Side-chain substitutions in a minibinder against cytosine deaminase

The target is cytosine deaminase, an enzyme that converts cytosine to uracil. Its modelled site spans strands, helices and loops, mixing nonpolar surface with charged side chains. The binder has 87 residues, with two helices joined by a long loop.

Target sequence: MKKIEPRAEARYVFNIGACLVSKDGKILGRGHNMRVQKGSATLHGEISALENSGRLPASAYAGATMYTTLSPCDMCTGACILYKIARVVIGENKTFVGGEEYLKARGVEVVVLENSECVELMTRFIEEKPGVWNEDIGEQ

Starting binder sequence: MTDEELLEIKERLLDILGEIAAEGWENGGEFPEAVAGSVRVEGRSPNAPETPRSEEEKQRFQEAMKAEIEASKAELRAEYERRKAAQ

This is the structural model for those sequences.
């Protein structure tokens, strides 16, 4: 069967990135949102980072830190909890708040930086491409 | 906003991601104001290393993170250029 090709070039520029670093400082994987590139309902930046780290034993993920520019959605929150990621560092949570409270309730350290440049850039993206944004967060 | 301007936004967000990751790993969970802006950080990581990282360890991590970020940006730009050429 033919792979769905991403045909809306503007949509590639709104990918949000994440990076997963093990407790001993190894960069296990990095990723960005691949919703358009792969026609994926699930490949947010955080999930892409986990996917790109490969099939590792649970001990490789335990105690890791997930760095992301934006608050993780419910799906990504669950993945962090499943693999016992110890810390999630979030660039900003003003344009979107996901599962931060659930992460904290499950013992995950949450650091929210409120990086003003991240907020400015995401605000511009959301204003220019609200349909794409709402689709990515399950609102359309 | 043009497609290229949107690509530049994504590229800048990736640069910020790299800065956040490098500073956080290097400083044991504390972030300089420039990376964190003027906002409160919700506490110091209990996972900070027990001994300070050497300058060599910090440099190696920074270089590795920069390489990963540049690879991500190269992938995004290559995809953008392929699509532009196909129009």
């Amino acid at each position: 069967m033919k792979k769905i090709e991403p045909r809306a070039e503007a949509r590639y520029v709104f990918n949000i990135g994440a990076c997963l670093v093990s407790k001993d400082g190894k960069i296990l994987g990095r990723g960005h949102n691949m919703r358009v590139q792969k026609g994926s309902a699930t490949l947010h930046g955080e999930i892409s980072a986990l996917e790109n780290s490969g099939r590792l034993p649970a001990s490789a993920y335990a105690g890791a830190t997930m760095y992301t520019t934006l608050s993780p959605c419910d799906m990504c929150t669950g993945a962090c909890i499943l693999y016992k990621i110890a810390r999630v560092v979030i660039g900003e949570n003003k344009t979107f708040v996901g599962g931060e409270e659930y992460l904290k309730a499950r013992g995950v350290e949450v650091v929210v930086l409120e990086n003003s440049e991240c907020v400015e850039l995401m605000t511009r993206f959301i204003e220019e491409k609200p349909g794409v944004w709402n689709e990515d967060i399950g609102e359309q | 906003m043009t497609d290229e301007e949107l690509l530049e936004i994504k590229e800048r967000l990736l640069d910020i991601l790299g800065e956040i990751a490098a500073e956080g790993w290097e400083n044991g969970g504390e972030f300089p104001e420039a990376v964190a802006g003027s906002v409160r950080v919700e506490g110091r990581s209990p996972n900070a290393p027990e001994t300070p990282r050497s300058e060599e360890e910090k440099q190696r991590f920074q270089e590795a993170m920069k390489a990963e970020i540049e690879a991500s940006k190269a992938e995004l730009r290559a995809e953008y250029e392929r699509r532009k050429a196909a129009q």

All structures and binding effects here are computed, not measured. Each design carries substitutions in the parent, the best binder so far.

Following I16V, the complex shows essentially unchanged predicted binding. Valine in the binder's first helix rests against target Glu117 and Cys118 just as isoleucine does, suggesting that the extra carbon adds little. The parent stays.

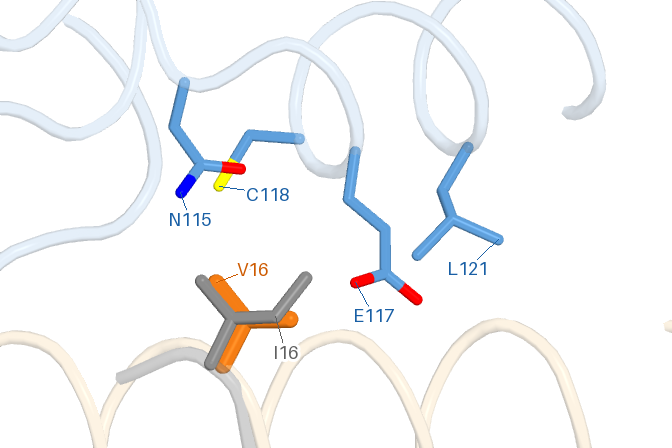
I16V, with the old side chain gray, the new one orange, and target Asn115, Glu117, Cys118 and Leu121 blue. In every panel, a dashed line is a polar contact in that particular model; the text goes by what most predictions agree on, which may be fewer bonds.

Predicted binding with A36Y+F61L+R83T worsens greatly. In the parent, second-helix Phe61 lies against target Val21, Gly25 and Ile27, while binder Ala36 and Arg83 only graze the surface. The variant cannot be placed reliably, so its contacts cannot explain the loss. It is dropped.

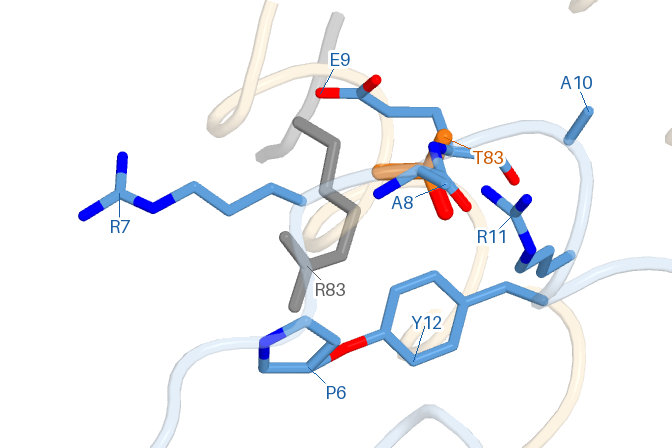
R83T near target Glu9, Arg11 and Tyr12, with the variant laid onto the parent's pose.

The computed effect of A21Y+G24N+G43V on binding is negative. The binder adopts a different pose: its position 21 leaves target Tyr67 for Glu117 and Leu121, and its Asn24 hydrogen-bonds to target Asn15 and the Val13 backbone. Binder position 43 has no lasting contact either way. Added bulk on the first helix may disfavor the original placement. The parent stays.

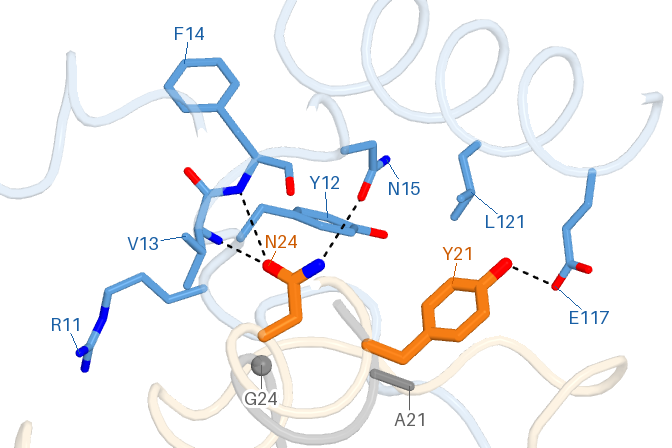
A21Y+G24N near target Val13, Asn15, Glu117 and Leu121, with the parent laid onto the new pose.

For A64E, predicted binding remains about level with the parent's. Both side chains on the second helix merely brush target Ile27, and new contacts elsewhere bring no clear benefit. Alanine is retained.

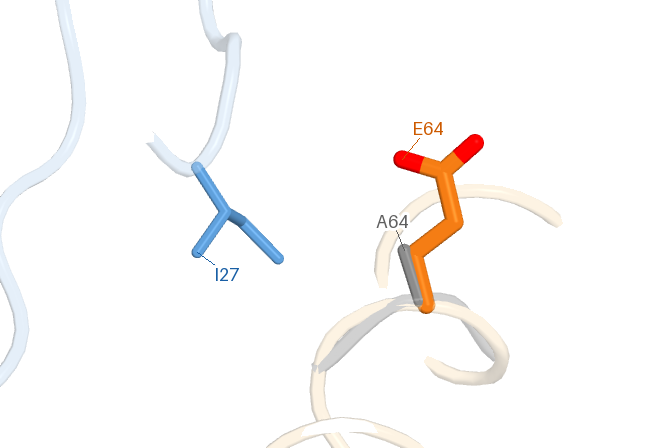
A64E beside target Ile27.

The R83Y variant gains predicted affinity. Near the end of the second helix, arginine hardly reaches target Glu9 and Tyr12, whereas tyrosine settles against target Arg11 and Tyr12, probably offering a broader packing surface. Binder Glu79 also gains a hydrogen bond to target His32. This becomes the parent.

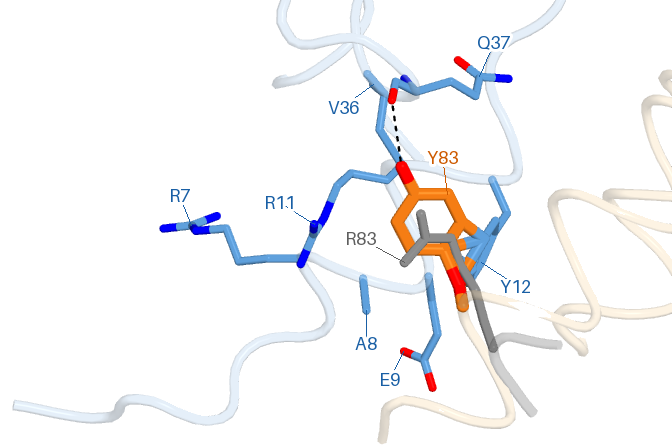
R83Y near target Glu9, Arg11 and Tyr12.

Following K10A+S72E, modelled binding improves. Binder Ser72 hydrogen-bonds to target Arg30; the longer, negative glutamate forms a salt bridge there and hydrogen-bonds to the side chain and backbone of target His32. Binder Ala10 gives up most of lysine's contact with the target's Tyr12 to Asn15 stretch. Glutamate plausibly drives the gain, though neither substitution is isolated. Both carry forward.

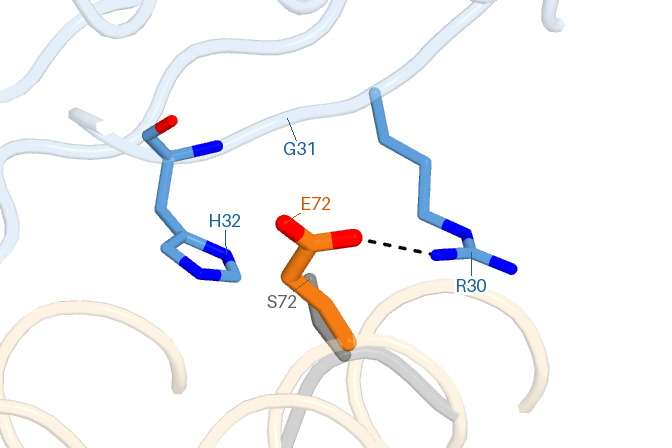
S72E with target Arg30, Gly31 and His32.

Binding with G24V+G28D+Y83Q is predicted to improve. Binder Val24 adds nonpolar contact with target Tyr67 and Val89, and Asp28 in the binder's loop makes a new salt bridge to target Arg87. Binder Gln83 largely surrenders tyrosine's packing. The additions may outweigh that loss, but their shares are unknown. All three enter the parent.

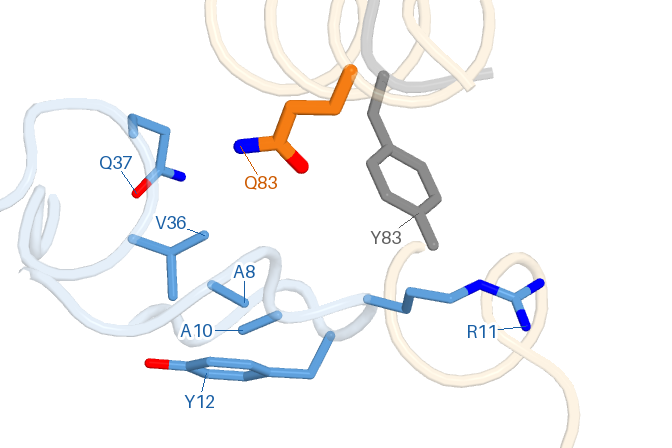
Y83Q near target Arg11, Tyr12, Val36 and Gln37.

The predicted effect of W25I is negative. Tryptophan on the first helix reaches target Gly25, while isoleucine only skims target Tyr67, and binder Asp28 loses its salt bridge. The large ring may help seat this end of the helix, and it is retained.

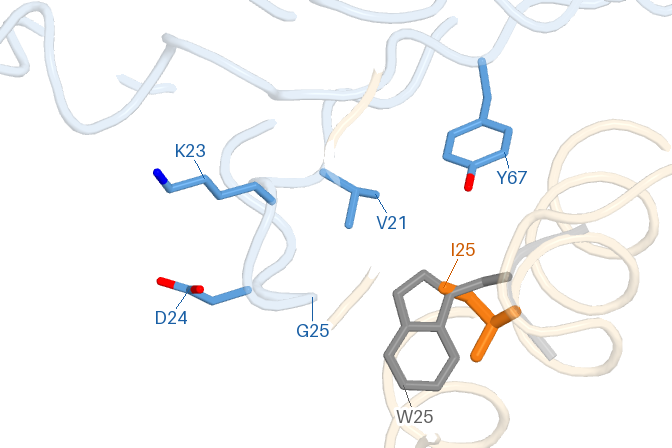
W25I near target Val21, Gly25 and Tyr67.

For D3W+W25V+E72Q, computed binding deteriorates sharply. Binder Trp3 gains packing against target Arg11 and Tyr12, but binder Val25 loses target Gly25. Neutral Gln72 in the binder lacks the salt bridge to target Arg30 and the hydrogen bonds to His32. Either loss could contribute, and the parent stays.

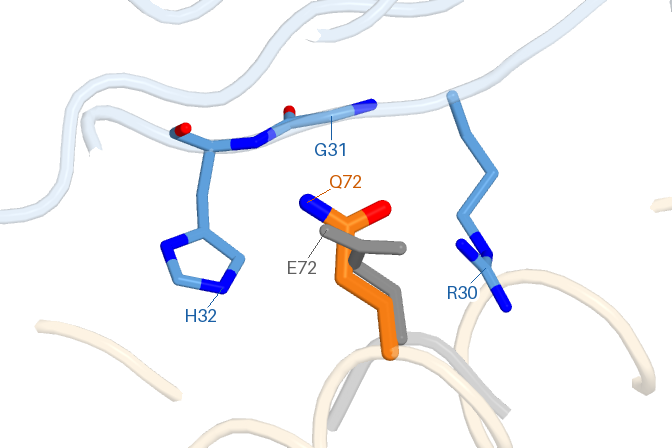
E72Q with target Arg30, Gly31 and His32.

The A21L+M65F+A71Y variant loses much predicted affinity. Binder Leu21 now touches target Cys19, which binder positions 17 and 65 no longer reach. Binder Tyr71 leans on target Arg30, whose salt bridge to binder Glu75 disappears. The larger side chains seem to displace existing contacts, and none is kept.

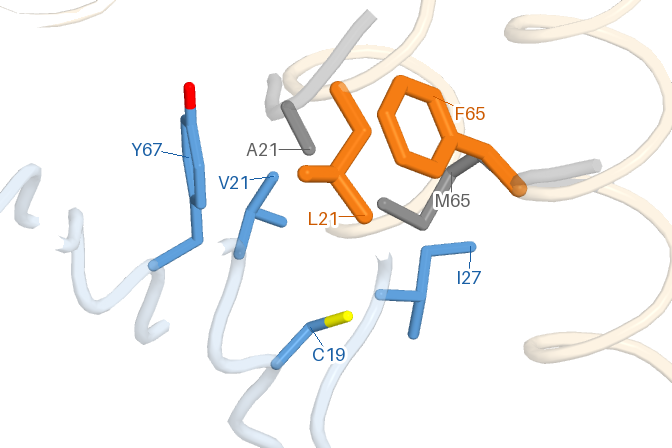
A21L+M65F among target Cys19, Val21, Ile27 and Tyr67.

Following E68D+L76D, the complex shows impaired predicted binding. On the second helix, the shorter Asp68 loses its salt bridge to target Arg30, as does binder Glu75. Binder Asp76 hydrogen-bonds to target His32 but forfeits leucine's packing against target Val13 and Asn15. Reduced reach and nonpolar contact may both matter. The parent stays.

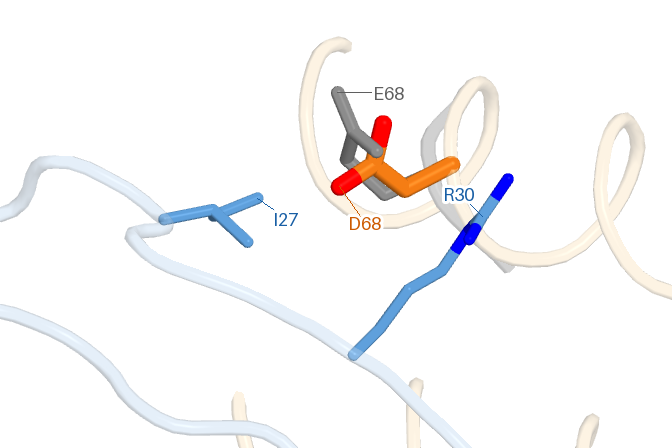
E68D beside target Ile27 and Arg30.

Modelled binding with L6R+E68D worsens. Leu6 on the binder's first helix nestles against target Tyr12, Glu128 and Lys129; arginine pairs with Glu128 but brings positive charge close to Lys129. Binder Asp68 keeps its salt bridge to target Arg30 this time, while losing the backbone hydrogen bond and its contact with target Ile27. The effects cannot be separated, and both substitutions are dropped.

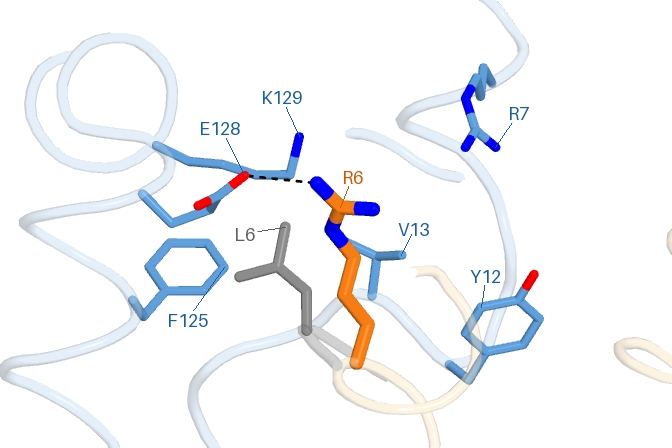
L6R near target Tyr12, Glu128 and Lys129.

The computed effect of L17Y is strongly negative. Leu17 on the binder's first helix spans two target stretches, Gly17 to Cys19 and Tyr67 to Thr69. Tyrosine gains a hydrogen bond to target Arg30 but loses Tyr67 and Thr68, suggesting that a flat, polar-tipped ring fits this surface poorly. Leucine stays.

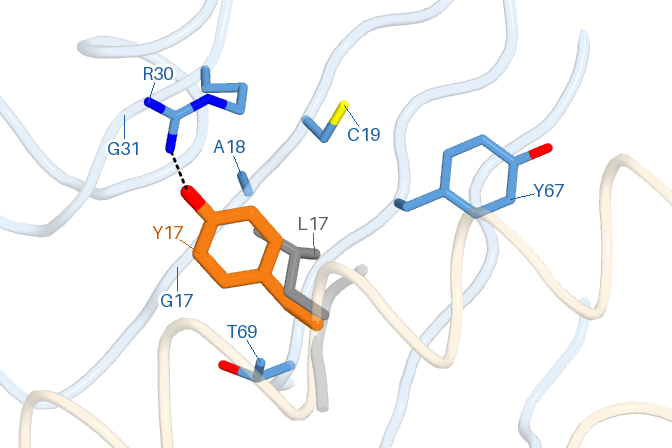
L17Y among target Gly17, Cys19, Arg30, Tyr67 and Thr69.

For I16M+F31Y+E72R, predicted binding falls far below the parent's. Binder Met16 keeps isoleucine's partners, while Tyr31 in the binder's loop leaves target Leu113. Binder Arg72 retains a hydrogen bond to target His32 but cannot form a salt bridge with the positive Arg30. Charge reversal is a likely contributor, though not isolated. The design is set aside.

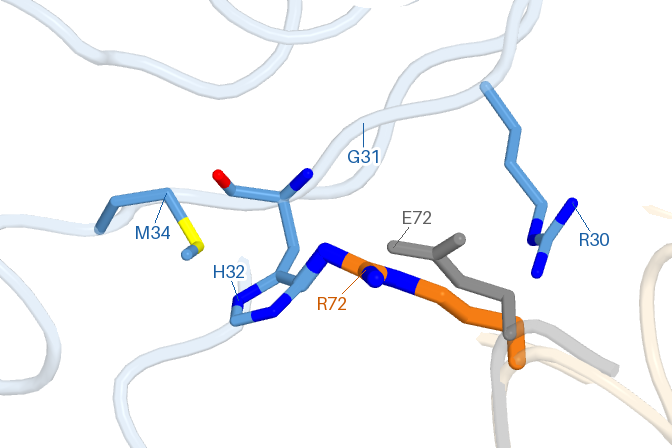
E72R near target Arg30, His32 and Met34.

The L17W+G37N variant suffers a large loss of predicted affinity. Tryptophan keeps target Tyr67 to Thr69 and reaches Gly91, but abandons Gly17 to Cys19. Binder loop position 37 makes no stable contact before or after. As with tyrosine, a ring seems unable to reproduce leucine's fit, although a loop effect remains possible. The parent stays.

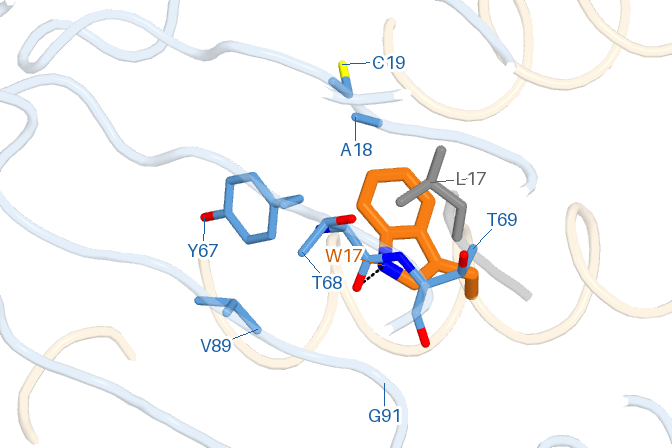
L17W among target Ala18, Cys19, Tyr67, Thr69 and Gly91.

Following A21Y alone, computed binding is impaired. Tyrosine meets target Tyr67 as alanine does, while binder Phe61 loses target Val21 and binder Met1 loses target Arg124. Crowding is plausible, although the local contacts do not establish it. Alanine is retained.

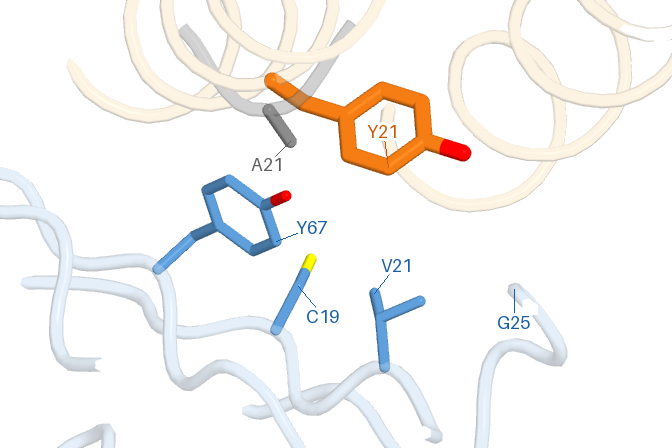
A21Y near target Cys19, Val21 and Tyr67.

Predicted binding with F61D+A64Y worsens greatly. Aspartate loses phenylalanine's packing against target Val21 and Gly25, a nonpolar patch probably ill suited to a charge. Binder Tyr64 gains contact with target Lys26 and Ile27, including a hydrogen bond to the Ile27 backbone, but binder Asp28 loses its salt bridge. Neither substitution is kept.

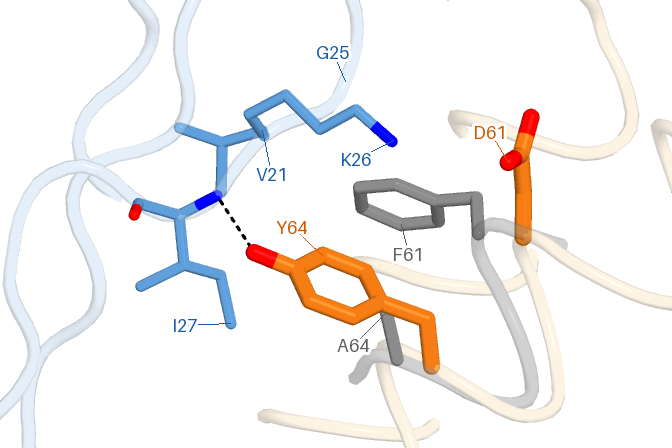
F61D+A64Y with target Val21, Gly25, Lys26 and Ile27.

The best design overall carries K10A+G24V+G28D+S72E+R83Q relative to the start. It is predicted to bind far better, and its interface is modelled with confidence.

Final binder sequence: MTDEELLEIAERLLDILGEIAAEVWENDGEFPEAVAGSVRVEGRSPNAPETPRSEEEKQRFQEAMKAEIEAEKAELRAEYERQKAAQ

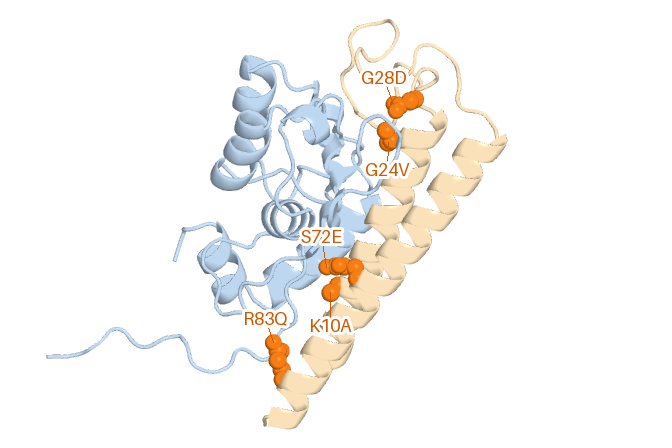
The final complex, with the target pale blue, the binder pale orange and side chains that differ from the start as orange spheres.

The predictions favor a first binder helix with closely fitted nonpolar side chains: leucine at 17, small alanine at 21 and large tryptophan at 25, each supported by a single substitution. Position 16 accepts isoleucine or valine. Combined substitutions suggest, less directly, keeping binder Leu6, Val24, Phe31, Phe61, Met65 and Leu76 for packing.

They also favor acidic side chains facing the target's arginines: binder Glu72, flanked by Glu68 and Glu75, at target Arg30, and binder Asp28 at target Arg87. They disfavor aromatic rings at binder positions 17 and 21, and designs that shrink 25, replace Phe61, shorten Glu68 or remove the negative charge at 72. In these models, a new hydrogen bond or a bigger ring does not by itself make up for disturbing that fit.